# Editing an antibody Fv against a cytosolic protein from Hydrogenibacillus

Target, a Hydrogenibacillus cytosolic protein or one domain of it: MRRLETAADVRALLRRFGAIFYTGDPLGEIELMREELRELFQAGLIDRETLRAALEALRRREADLIADRDEER

Starting Fv: VH: QVQLQESGAELVRPGASVKLSCKASGYNITNNYANWVKQRPGQGLEWIGNILSGDGDINYNQKFKDKATLTVDKSSNTAYIQLSSPTSEDSAVYYCTRDTTKGSYWGQGTTLTVSA VL: DIQLTQSPALMSASPGEKVTMTCSASSSVRVDYWYQQKPRSSPKPWIYLTSNLASGVPARFSGSGSGTSYSLTISSMEAEDAATYYCQQLQRYPSTFGGGTKLELK

The site comprises target loop residues I20 to D25 and the helical residues A7, A8, R11, R15, P26, E29, R61, L65, D68, R69 and E72. Binder residues are marked HC (heavy chain) or LC (light chain), and unmarked residues are the target's. Numbering is sequential along each chain. All structures and outcomes here are computed predictions that have not been checked by experiment.

Each mutant is made from the parent sequence, meaning the best design so far.

## HC R98K/LC Y93I

HC R98 is in CDR-H3 and LC Y93 in CDR-L3. Their initial contacts are unknown because the starting Fv cannot be placed reliably. The modeled complex suggests that the pair leaves binding about unchanged. HC K98 finds no lasting partner and LC I93 only grazes R15. Neither edit is kept.

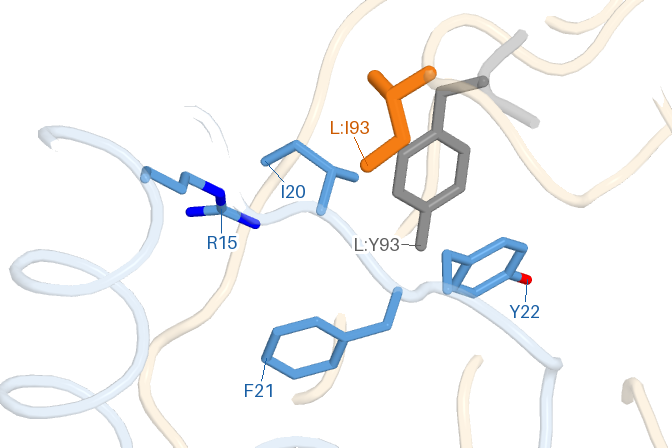
LC Y93I, with the old side chain gray, the new one orange, and target R15, I20, F21 and Y22 blue. Only one of the repeated predictions is pictured each time, with dashes for its possible hydrogen bonds; the text goes by what most predictions agree on, which may be fewer bonds.

## HC D57Q

This edit replaces a CDR-H2 aspartate, whose contacts are likewise unknown, with a longer, neutral amide. The predicted interface is plausibly more stable. HC Q57 lies against R11 and hydrogen-bonds to it and to the F21 backbone. Glutamine probably helps through its reach and its ability to donate as well as accept hydrogen bonds. The mutant becomes the parent sequence.

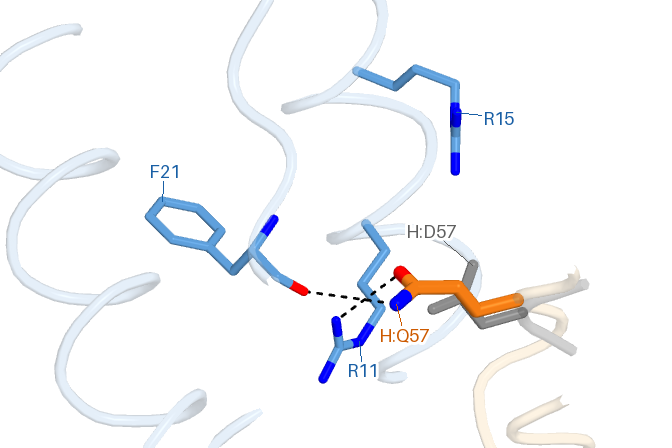
HC D57Q with target R11, R15 and F21.

## HC Y33F

HC Y33, in CDR-H1, rests against Y22, G24, P26 and E29 and hydrogen-bonds to E29. The predicted effect of phenylalanine on binding is strongly negative. The Fv loses its defined placement although only a hydroxyl is removed, suggesting that the bond to E29 is an anchor.

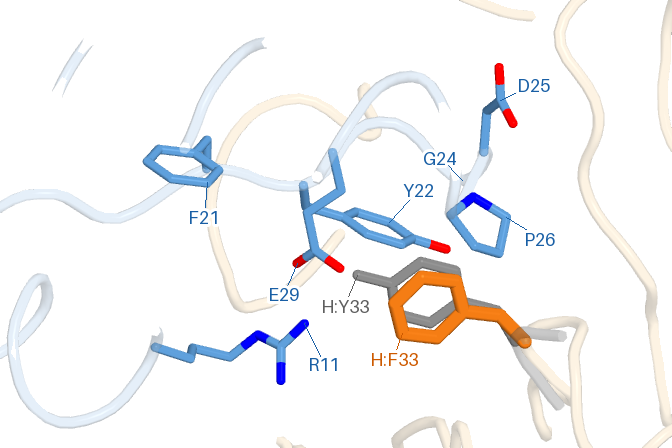
HC Y33F with target Y22, G24, P26 and E29.

## HC G56D/LC Q91G

HC G56 in CDR-H2 brushes A8, while LC Q91 in CDR-L3 has no consistent contact. With these edits, computed binding comes out stronger than for the parent sequence. HC D56 sits against A8, LC G91 lightly touches Y22, and HC Q57 trades its hydrogen bond to R11 for one to R15. An acid may suit this arginine-rich helix, and glycine may make room near Y22, but neither edit can be credited alone. Both carry forward.

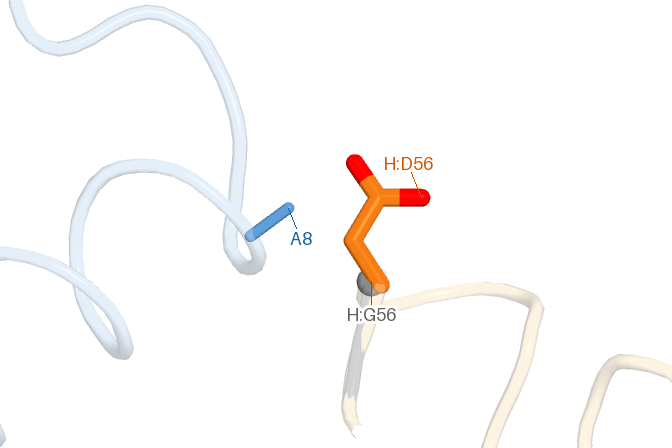
HC G56D with target A8.

## HC D55K

HC D55, in CDR-H2, lies against R11 and forms salt bridges with R11 and R61. When lysine reverses its charge, predicted binding suffers badly. No reliable complex emerges, probably because attraction to the arginines becomes repulsion.

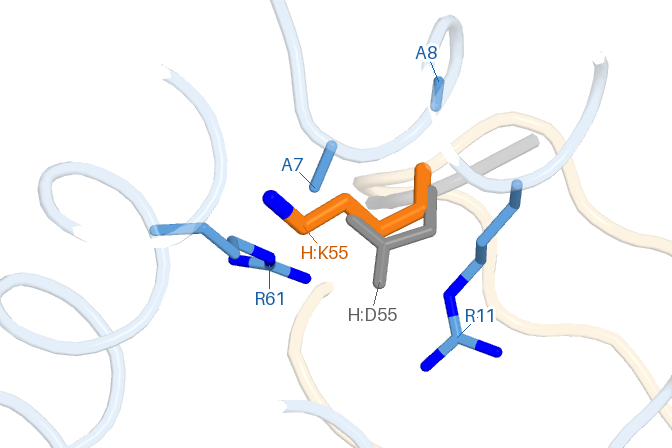
HC D55K laid onto the parent sequence's pose, with target A7, A8, R11 and R61.

## HC Y33F on the updated parent sequence

HC Y33 now contacts G24, P26 and E29, still hydrogen-bonding to E29. Modeling suggests that phenylalanine greatly loosens binding here too. The placement again becomes uncertain, supporting the inference that the ring alone is not enough.

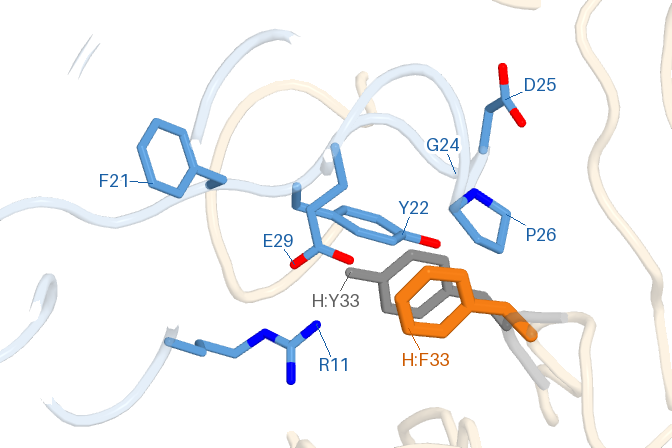
HC Y33F in the updated background, with target G24, P26 and E29.

## HC N28W

HC N28, in CDR-H1, makes glancing contact with D68. With tryptophan, the predicted interface is plausibly much less stable. The mutant has no settled binding mode. The slight original contact does not explain so large a loss, though the bulky indole may disturb the loop.

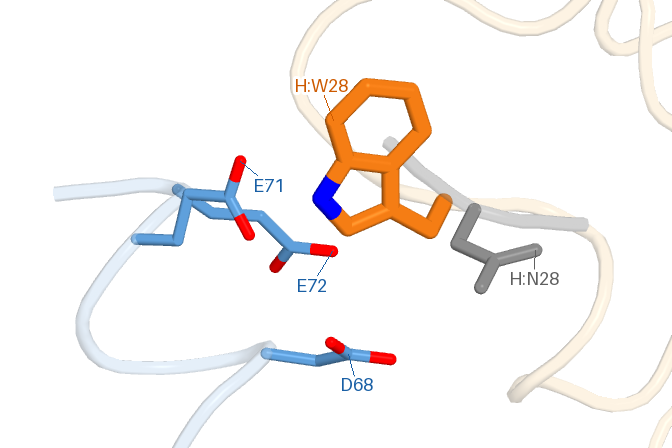
HC N28W with target D68, E71 and E72.

## HC L52W

HC L52, in CDR-H2, makes a nonpolar contact with P26. The computed effect of tryptophan on binding is sharply negative. The Fv no longer docks convincingly, which suggests that the space beside P26 fits leucine but not a large, rigid ring system.

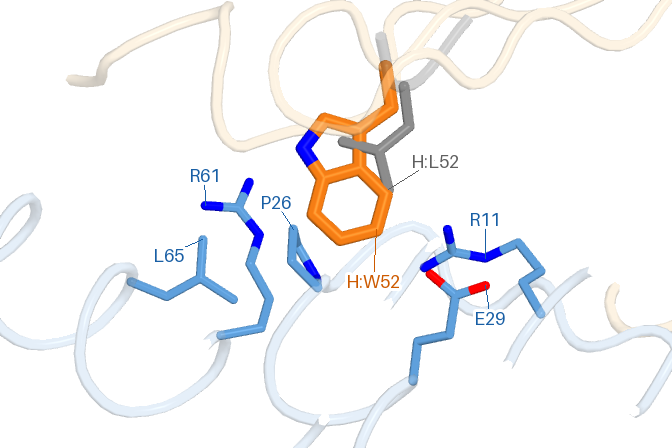
HC L52W with target R11, P26, E29, R61 and L65.

## HC I58T/LC Y93V

HC I58 in CDR-H2 has no regular target partner, while LC Y93 leans on Y22. With these edits, predicted binding comes out far weaker than for the parent sequence. HC T58 remains unengaged, LC V93 contacts I20 instead of Y22, and LC G91 gains a backbone-to-backbone hydrogen bond with Y22. Lost aromatic packing may outweigh that bond, or threonine may unsettle CDR-H2; this mutant cannot separate the two.

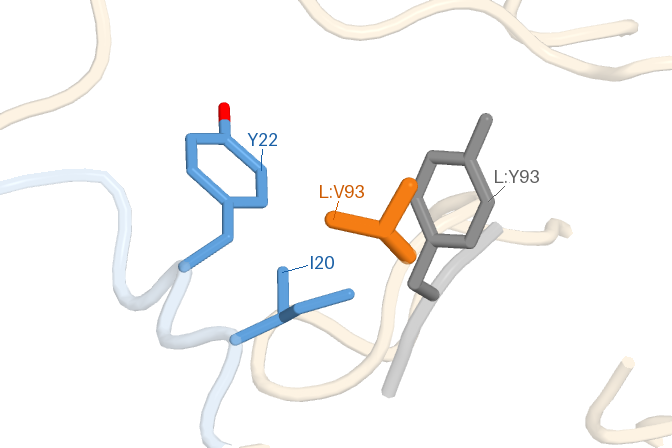
LC Y93V with target I20 and Y22.

## HC Y27H

HC Y27, in CDR-H1, lies against E72. With histidine, modeled binding suffers. The smaller ring still reaches E72, but HC N31 loses its hydrogen bond to D68, so tyrosine may help hold the loop in position.

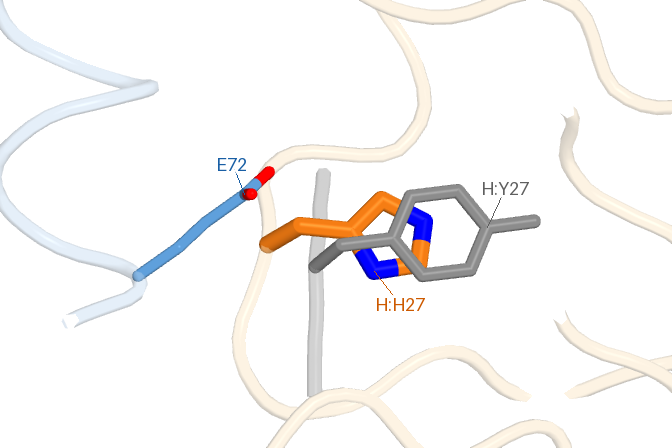
HC Y27H with target E72.

## HC D55V

Valine puts a neutral, branched side chain in place of the acid that pairs with R11 and R61. The model suggests that this loosens binding severely. No dependable pose remains, implying that losing the salt bridges is costly even without charge reversal.

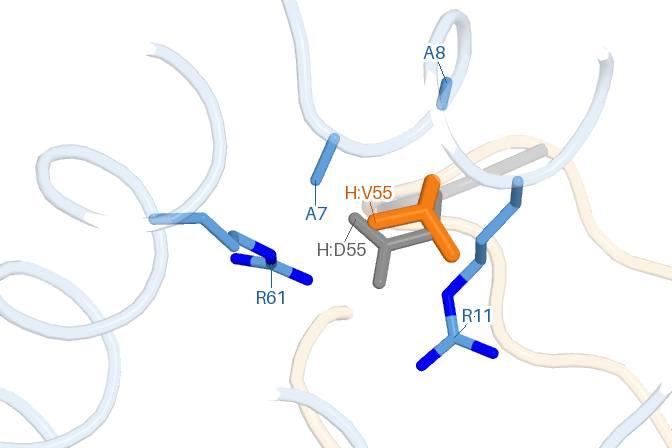
HC D55V overlaid on the parent sequence's pose, with target A7, A8, R11 and R61.

## LC G91L

LC G91 only skims Y22, and leucine adds a hydrophobic side chain there. The modeled interface is plausibly less stable. LC L91 still just grazes Y22, so it seems to give up glycine's backbone freedom without gaining useful packing.

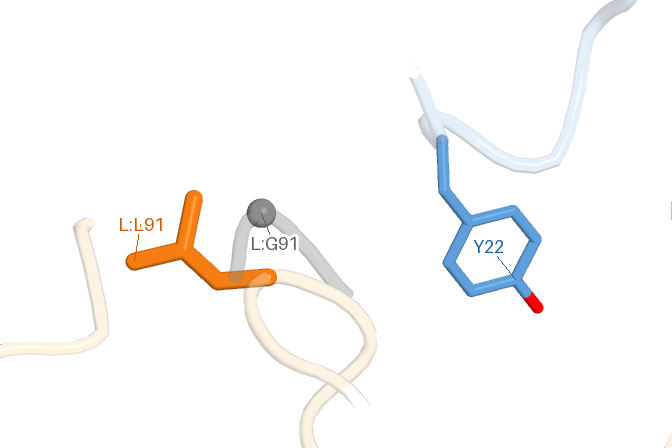
LC G91L with target Y22.

## LC G91I

The same glycine beside Y22 becomes a β-branched isoleucine. The expected effect on binding is negative. LC I91 makes faint contact with I20, F21 and Y22, and HC N28 gains a hydrogen bond to D68. These contacts do not explain the loss, but as with leucine, the loop may prefer a small, flexible residue.

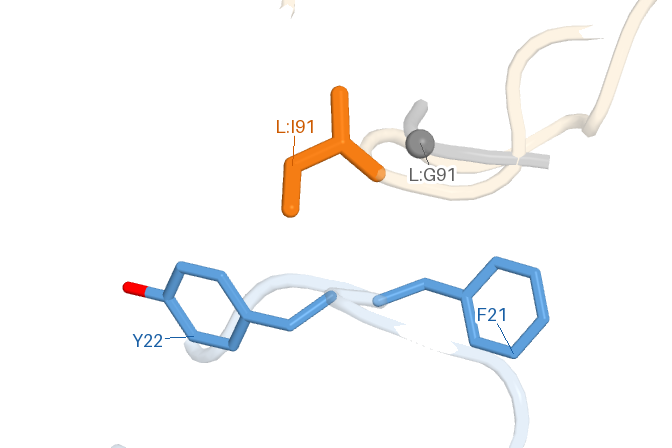
LC G91I with target F21 and Y22.

## HC G54W

HC G54, in CDR-H2, is just within reach of R61. With tryptophan, computed binding comes out much weaker than for the parent sequence. The complex becomes poorly defined. Added bulk may crowd R61 or distort the turn that presents HC D55.

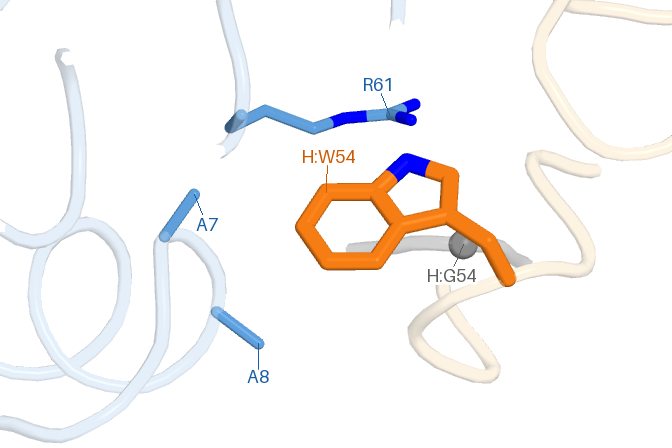
HC G54W with target A7, A8 and R61.

## HC D55Y

A large aromatic residue replaces the aspartate bridging R11 and R61. Predicted binding suffers heavily, and the Fv cannot be placed with confidence. Lysine, valine and tyrosine differ widely, so the missing carboxylate is the likeliest shared cause.

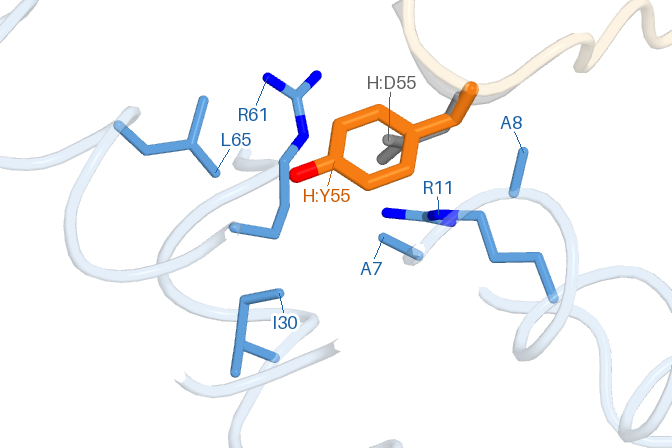
HC D55Y overlaid on the parent sequence's pose, with target residues including R11, R61 and L65.

## HC T100P

HC T100, in CDR-H3, brushes G24. The modeled complex suggests that proline tightens binding. HC P100 has no persistent target contact, so contacts do not explain the gain; proline may stiffen the loop in a useful shape. The edit joins the parent sequence.

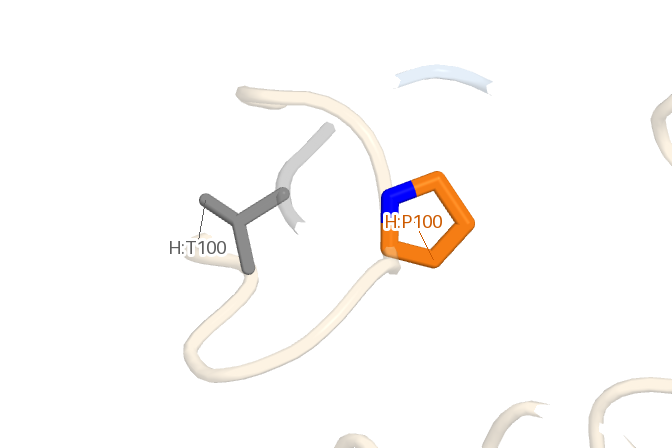
HC T100P, with the old binder laid onto the new pose and no target residue near enough to draw.

## LC Y33E

LC Y33, in CDR-L1, does not consistently touch the target. With glutamate, the predicted interface is plausibly more stable. LC E33 has no steady contact either, but LC R30 now rests on T23, while HC N35 loses a hydrogen bond to Y22. The benefit is probably indirect, perhaps through a shift in CDR-L1. The edit is kept.

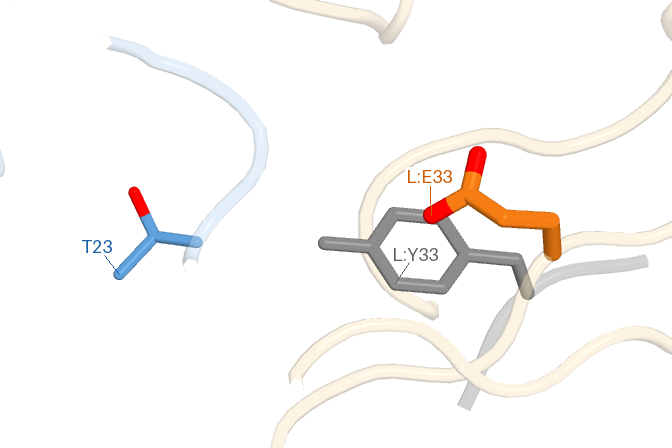
LC Y33E with target T23.

## HC N28T

Threonine replaces the asparagine that lightly touches D68. The computed effect on binding is negative. HC T28 hydrogen-bonds to D68, but LC R30 loses its packing against T23. The local gain may come at the cost of fit elsewhere.

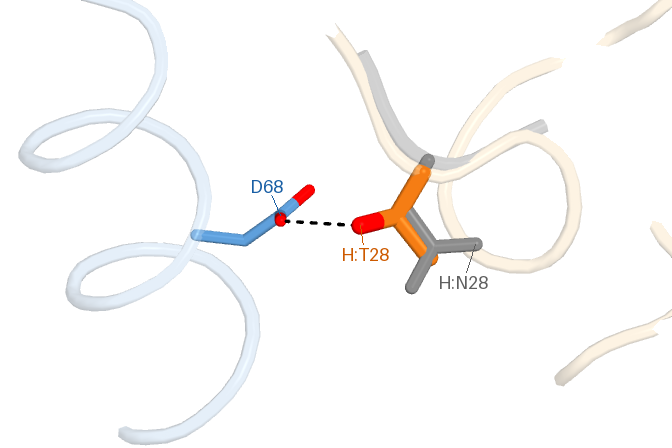
HC N28T with target D68.

## The resulting design and what the target favors

The best design carries HC G56D/D57Q/T100P and LC Y33E/Q91G. It has a confidently modeled interface and is predicted to bind far better than the starting Fv.

Final Fv: VH: QVQLQESGAELVRPGASVKLSCKASGYNITNNYANWVKQRPGQGLEWIGNILSGDDQINYNQKFKDKATLTVDKSSNTAYIQLSSPTSEDSAVYYCTRDPTKGSYWGQGTTLTVSA VL: DIQLTQSPALMSASPGEKVTMTCSASSSVRVDEWYQQKPRSSPKPWIYLTSNLASGVPARFSGSGSGTSYSLTISSMEAEDAATYYCQQLGRYPSTFGGGTKLELK

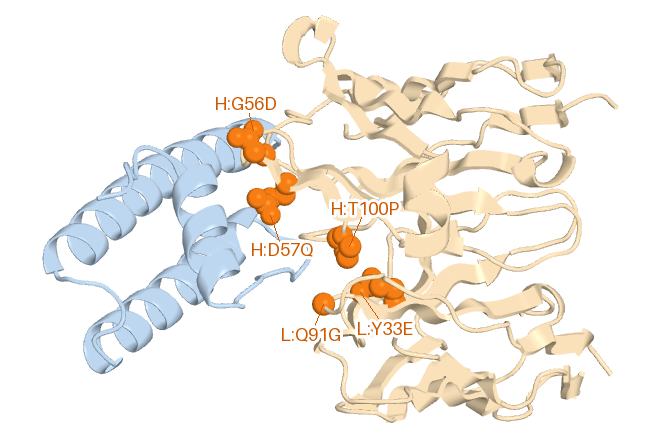
The final complex, with the target pale blue, the binder pale orange, and side chains that differ from the start as orange spheres.

The predictions favor an acidic, polar CDR-H2 facing the target's arginines: HC D55 paired with R11 and R61, HC D56 against A8, and the HC Q57 amide against R11 and bonded to R15. Around P26, they favor a medium-sized hydrophobic residue, HC L52, and the ring of HC Y33, with its hydroxyl available to E29.

Target Y22 is held by hydrogen bonds from HC N50 and HC D99 and by packing that includes HC Y33, LC L90 and LC Y93. Along the target's C-terminal helix, HC N31 bonds to R61 and D68, HC Y27 rests on E72, and HC R98 forms a salt bridge with E72 despite lying near R69. Of these, only HC Y33 and HC Y27 are tested individually, and both prefer tyrosine to the replacement tried.

In supporting positions, the predictions favor HC P100, LC E33, and LC G91 over leucine or isoleucine. They argue against removing the HC D55 carboxylate or the HC Y33 hydroxyl, and against tryptophan in place of HC N28, HC L52 or HC G54. As HC N28T shows, an added hydrogen bond need not improve predicted binding.